The target is a four helix bundle protein from Imperialibacter.

Target sequence: MKHNFEKLNIWQEAVDLAVEVCLEVDNSRNFALKDQLTRSSISVPSNIAEGCERQTPKEFSRFLNISGGSAGEVRTQLIIAKRINQIDESKADSLVDRYRKLSSQIYAFKKKLEV

Starting nanobody, numbered sequentially along the chain: QVQLVESGGGLVQPGGSLRLSCAASGSTADIKLRGWYRQAPGKQRELVAHILNTGSTTYADSVKGRFTISRDNAKNTVYLQMNSLKPEDTAVYYCNERSFYFDPRRGELTQVGDSWGQGTQVTVSS

Predicted complex (target, then binder):
Amino acid sequence: MKHNFEKLNIWQEAVDLAVEVCLEVDNSRNFALKDQLTRSSISVPSNIAEGCERQTPKEFSRFLNISGGSAGEVRTQLIIAKRINQIDESKADSLVDRYRKLSSQIYAFKKKLEV
Amino acid sequence: QVQLVESGGGLVQPGGSLRLSCAASGSTADIKLRGWYRQAPGKQRELVAHILNTGSTTYADSVKGRFTISRDNAKNTVYLQMNSLKPEDTAVYYCNERSFYFDPRRGELTQVGDSWGQGTQVTVSS
């Protein structure tokens, strides 16, 4: 049985991205960066799921704001990881672009809840 | 238990093409990453490409523009189309599936499976 949040495109993409980030840094010896990227990337789909489990659109919107903030955090951390050569440049750029698009999708979804 | 069966390997001339197939059975996880890795003699195994069950793809730099990974959800099969093959593409190609569980209450993503096929030989030689 699937939960309602599992049907959301934003949740599905957030999980896909979290898996890819975790795989990308799995072999990194920069443990602080690996830990930060892992936690931030997982936070994105976690907050979408938490918000979806709440009883009101207002509470859902609040958790979507937190999720969007975490997506921005991941983008920043990926840019840093690229600049210190901890992640392949082409892969980092692709992930940053996908997180930027995800942030826009989360915002658009939130706006639908506020109407 | 997940079982992976590769097919489509063989001998081909430089510039040629091959299509690898990986059929899966017993796979029940909702979040699955299927991919191809290769290992040339005397070298470490390296990622070639992988694809999530949602269609999102990733490629190694050495194969971008030449190889395409795809999936047929109805057949539970993942394909690797290899074009413009070079001698350095010679390797045993392995299919892999990693599966994950996302616990929405704990906010945790846990790997729950990591399965490999037997491998199929690809040889690019003139």

Every structure and binding outcome here comes from a computer model, not from measurement.

Might the mutant with I31→M in CDR1 and R98→L in CDR3 be expected to bind more poorly than the starting nanobody?

Prediction: Yes, poorer binding is expected. The model cannot place either nanobody reliably on the target, so no contacts explain the decline. The starting design remains the incumbent, the best so far.

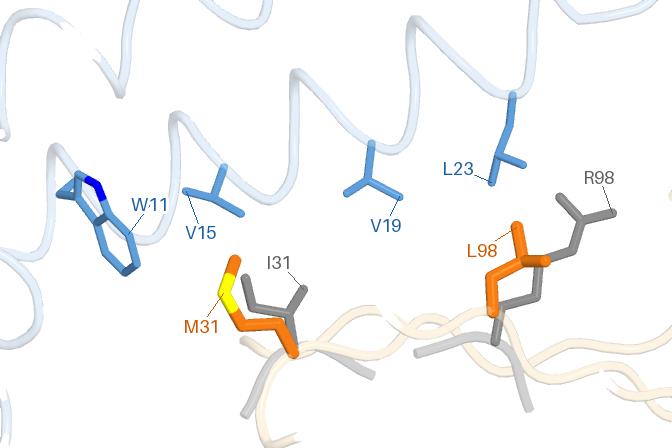
I31→M and R98→L with target W11, V15, V19 and L23, showing old side chains in gray, new ones in orange and target residues in blue. In every panel, a dashed line is a polar contact in that particular model; the text goes by what most predictions agree on, which may be fewer bonds.

Give me a call on I31→L in CDR1 plus F100→L in CDR3: keep, cut, or indifferent?

Prediction: Cut; modelled binding worsens. Both positions stay hydrophobic, one reshaped and the other losing its ring. The binding mode is still unsettled, and neither substitution can be singled out.

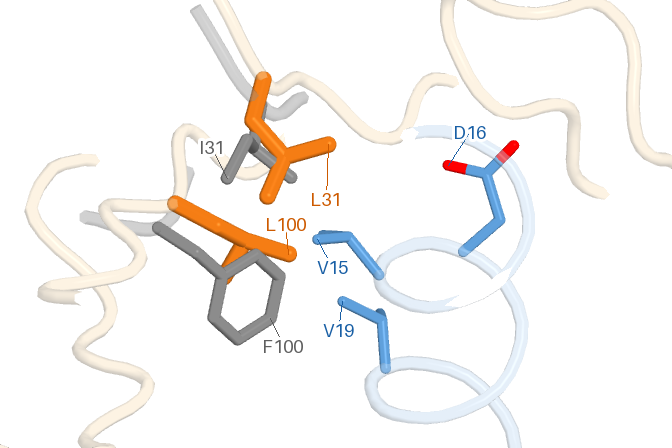
I31→L and F100→L with target V15, D16 and V19.

True or false: the mutant with L33→E in CDR1 and S56→G in CDR2 binds less tightly than the incumbent.

Prediction: True, it should bind less tightly. One substitution adds a charge and the other loosens the backbone, but without a dependable pose the cause is unknown.

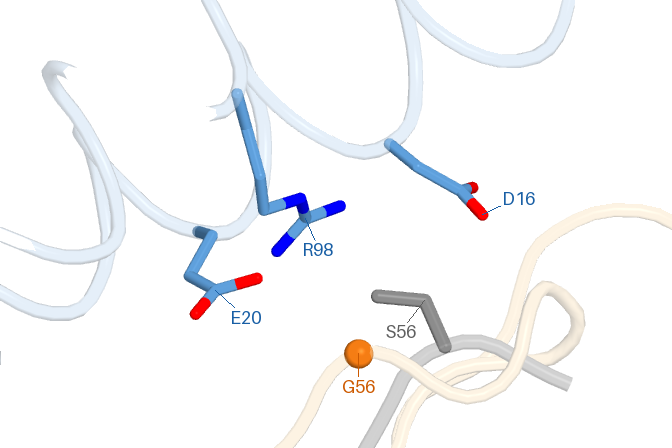
S56→G with target D16, E20 and R98.

Sort G107→R, in CDR3, into one of three bins: stronger binder, weaker binder, or no change.

Prediction: A much stronger binder in the model. With glycine there is no reliable pose. Arginine lies against target S46, hydrogen-bonds to N47 and forms a salt bridge with E50. Its long side chain and positively charged tip suit this polar, acidic patch and plausibly anchor the loop. This mutant becomes the incumbent.

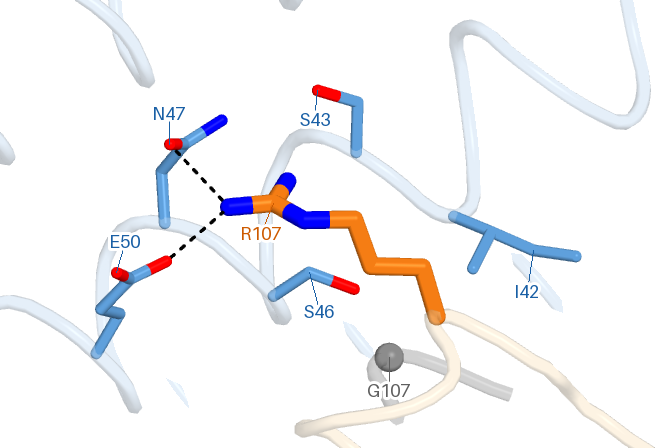
G107→R with target I42, S43, S46, N47 and E50.

Might F102→V with P104→I, both in CDR3, be expected to weaken binding?

Prediction: Yes, far poorer binding is expected. The F102 ring rests against target W11, P45 and S46, whereas valine only grazes V15. Isoleucine keeps proline's contact with target A49 and adds F5 and S46. Elsewhere, binder T54 loses its backbone hydrogen bond to target D16, and binder L109 leaves target A18. Losing the ring, the proline's rigidity or both may unseat the loop. The incumbent stays.

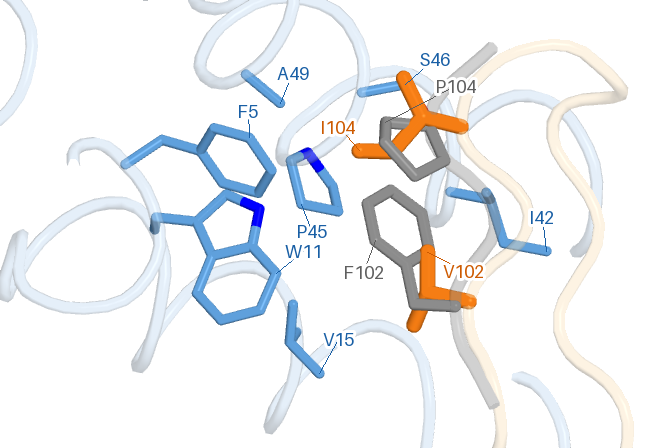
F102→V and P104→I with target F5, W11, V15, I42, P45, S46 and A49.

What is the call on Q111→E in CDR3: keep, cut, or indifferent?

Prediction: Cut; computed binding worsens. Glutamine brushes target L23, while glutamate makes no lasting contact. Binder T54 also loses its contact with target Q12 and its backbone hydrogen bond to D16. An added negative charge may be unwelcome on a face bearing D16 and E20, though the lost glutamine contact alone explains little.

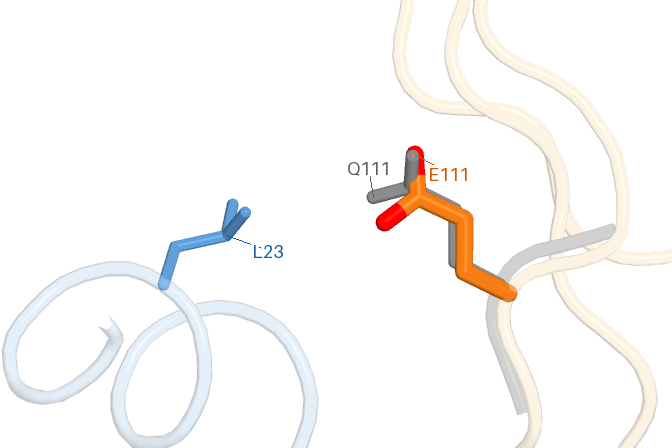
Q111→E with target L23.

True or false: F102→Y with R107→Q, both in CDR3, binds less tightly than the incumbent.

Prediction: True, it is predicted to bind far less tightly. The model no longer settles on a pose. Glutamine cannot reproduce arginine's salt bridge to target E50, and tyrosine adds a hydroxyl to the ring that sits by W11 and P45. Either could be responsible, and neither is kept.

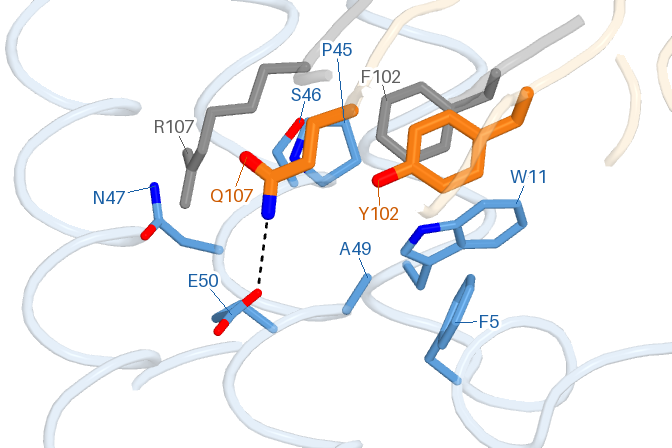
F102→Y and R107→Q with target F5, W11, P45, S46, N47, A49 and E50.

Which bin takes T28→I in CDR1 with L52→F in CDR2: stronger binder, weaker binder, or no change?

Prediction: Stronger binder, as modelled. Position 28 has no consistent target contact with either residue. L52 touches target D16, V19 and E20, and phenylalanine retains D16 and E20. Its broad ring may cover their side chains better, but the contacts show no clear gain and the credit cannot be divided. Both substitutions join the incumbent.

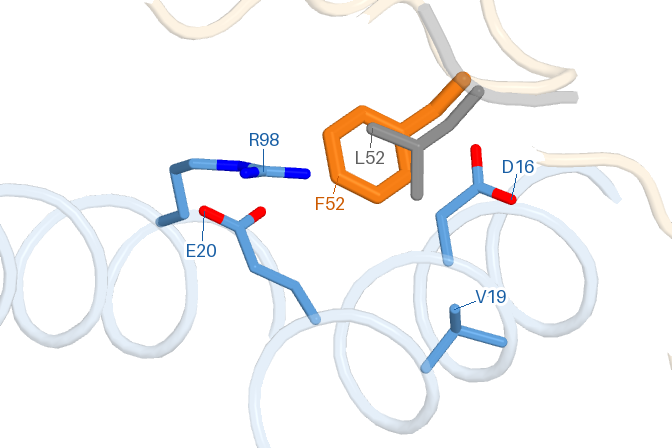
L52→F with target D16, V19, E20 and R98.

Might F52→K with T54→H, both in CDR2, be expected to bind more poorly?

Prediction: Yes, much poorer binding is expected. Lysine still lies along target D16 and E20 and gains a salt bridge to E20, but it also comes near the like charge of the target's R98. Histidine keeps threonine's contact with target Q12 while giving up its packing and hydrogen bonds with D16. Those costs seem to outweigh the new salt bridge, and the incumbent stands.

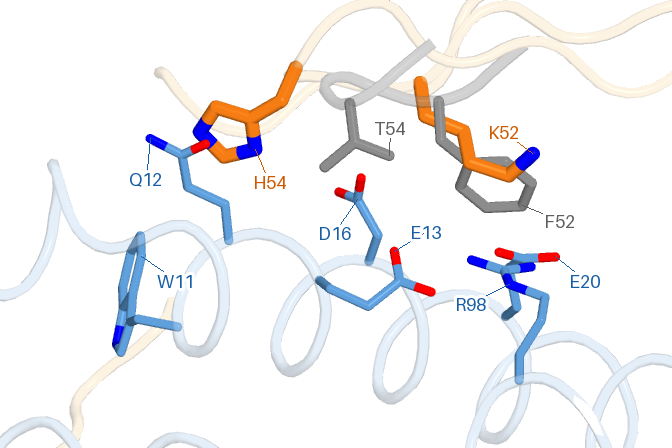
F52→K and T54→H with target W11, Q12, E13, D16, E20 and R98.

Keep, cut, or indifferent: N53→I in CDR2 with R107→E in CDR3?

Prediction: Cut; binding is predicted to worsen. Asparagine only skims target D16, whereas isoleucine meets Q12 and makes a backbone hydrogen bond to D16. Glutamate at 107 still touches target S46 but loses the links to N47 and E50. Reversing the charge near E50 is the likely cost, perhaps softened by the new CDR2 contacts.

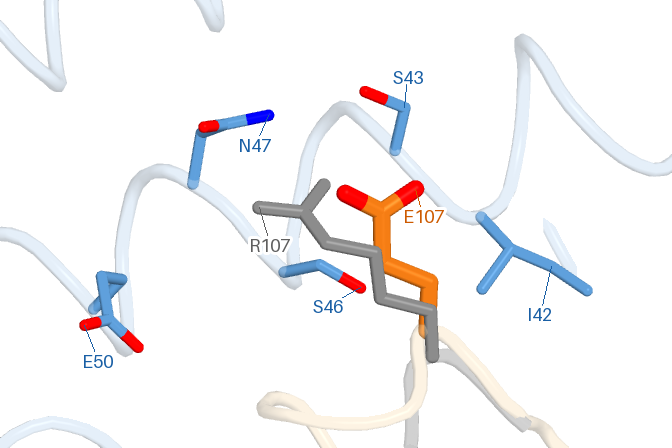
R107→E with target I42, S43, S46, N47 and E50.

True or false: F52→L with N53→D, both in CDR2, binds less tightly than the incumbent.

Prediction: True, looser binding is expected. Leucine touches target D16 and E20 just as phenylalanine does, and aspartate gives up asparagine's faint contact with D16. The result fits a preference for the larger ring at 52, although the new acid could also contribute. The pair is dropped.

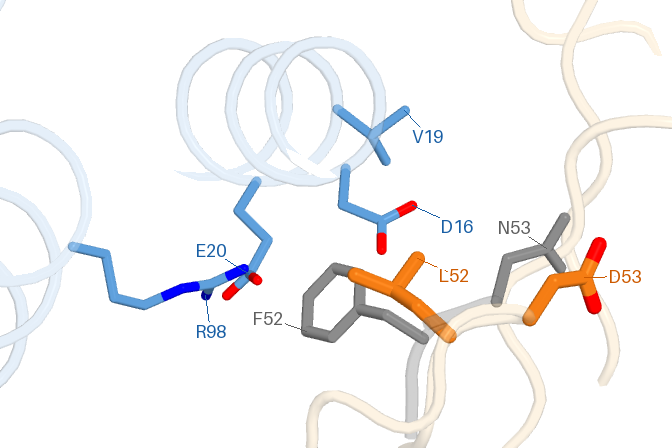
F52→L and N53→D with target D16, V19, E20 and R98.

Sort R98→I with R107→L, both in the binder's CDR3: stronger binder, weaker binder, or no change?

Prediction: A far weaker binder in the model. Binder R98 rests against target L23, a contact isoleucine does not hold. Leucine at 107 keeps target S46 but can form neither the hydrogen bond to N47 nor the salt bridge to E50. Binder P104 also slips off target A49. Reach and polar chemistry both appear to matter, and the incumbent keeps its arginines.

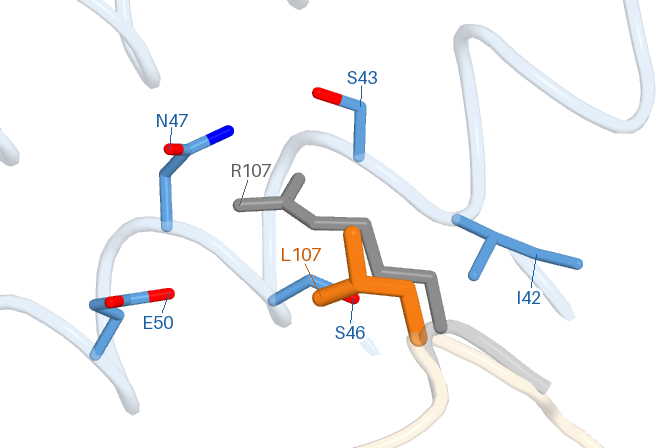
R107→L with target I42, S43, S46, N47 and E50.

Might F102→H with L109→G, both in CDR3, be expected to bind more poorly?

Prediction: Yes, far poorer binding is expected. No reliable pose remains. In the incumbent, F102 covers target W11, P45 and S46, while L109 nestles against A18, V19 and I42. A smaller, more polar ring and a missing side chain probably leave these largely nonpolar patches poorly covered. Neither substitution is kept.

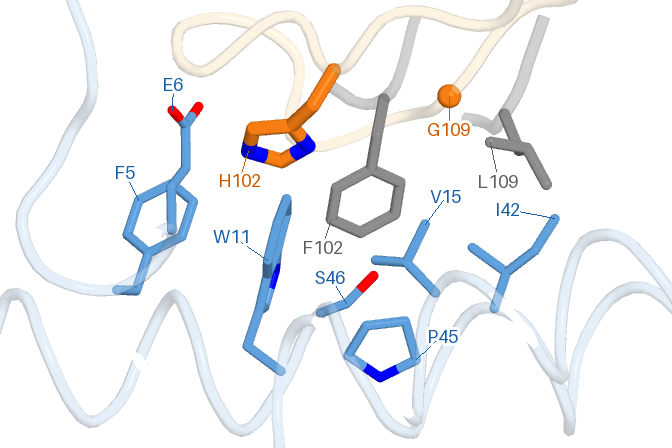
F102→H and L109→G, laid onto the incumbent's pose, with target F5, E6, W11, V15, I42, P45 and S46.

Give me a call on N53→D in CDR2 with D103→S in CDR3: keep, cut, or indifferent?

Prediction: Keep; modelled binding improves. Neither new residue holds a target contact, and position 53 loses its light touch on D16. Binder H50, however, now sits against target E20 and hydrogen-bonds to it, while binder T54 stops packing against D16. The benefit therefore looks indirect. N53→D also appears in the weaker F52→L mutant, so its own worth is uncertain. Both substitutions enter the incumbent.

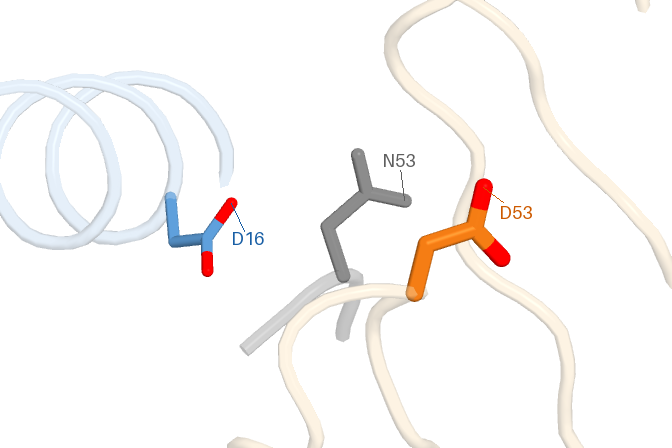
N53→D with target D16.

True or false: R107→T with L109→N, both in CDR3, binds less tightly than the incumbent.

Prediction: True, it should bind far less tightly. The pose becomes uncertain. Threonine is short and uncharged, so it cannot replace the salt bridge to target E50. Asparagine puts a polar amide where leucine meets hydrophobic A18, V19 and I42. Both changes plausibly hurt, and the incumbent stays.

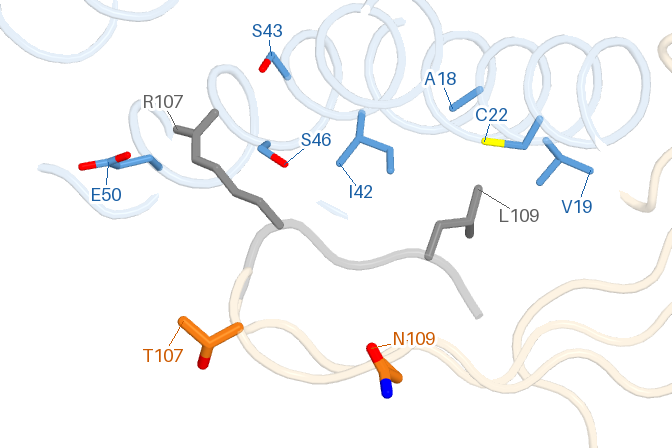
R107→T and L109→N, laid onto the incumbent's pose, with target A18, V19, C22, I42, S43, S46 and E50.

The best design carries T28→I, L52→F, N53→D, D103→S and G107→R. It has a confidently modelled interface and is predicted to bind far better than the start.

Final sequence: QVQLVESGGGLVQPGGSLRLSCAASGSIADIKLRGWYRQAPGKQRELVAHIFDTGSTTYADSVKGRFTISRDNAKNTVYLQMNSLKPEDTAVYYCNERSFYFSPRRRELTQVGDSWGQGTQVTVSS

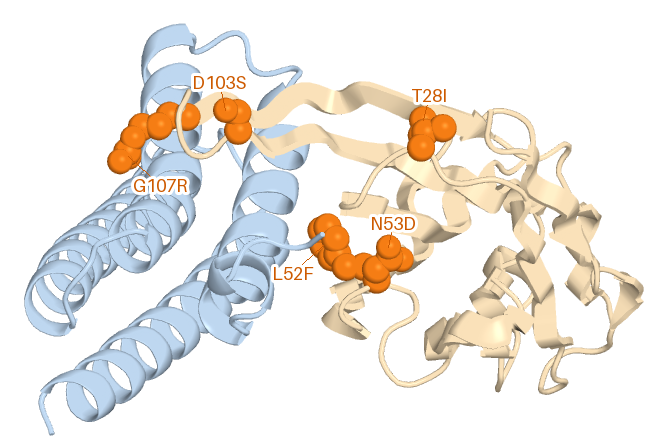
The whole final complex, with the target pale blue, the binder pale orange and side chains that differ from the start as orange spheres.

So what does this target want from a binder?

The predictions most clearly favor arginine at binder position 107, where a long, positive side chain reaches target N47 and E50. Around it they favor hydrophobic CDR3 residues: F102 against target W11, V15, P45 and S46, P104 against F5 and A49, and L109 against A18, V19 and I42. Binder I31 adds contact with target V15, F100 with V19 and L23, and R98 with L23.

In CDR2 they favor an aromatic ring at 52, lying across target D16, V19 and E20 in the final model. Polar neighbors supply hydrogen bonds, binder T54 to target D16, and binder H50 and T58 to target E20. Framework D61 hydrogen-bonds to target S90, despite sitting near the like-charged D88.

The predictions argue against removing or reversing the charge at 107, shrinking or adding polarity to 102 and 109, putting an acid at 111, and combining lysine at 52 with histidine at 54. Only the substitutions at 107 and 111 are ever tested alone, so the other preferences are inferred from pairs and modelled contacts.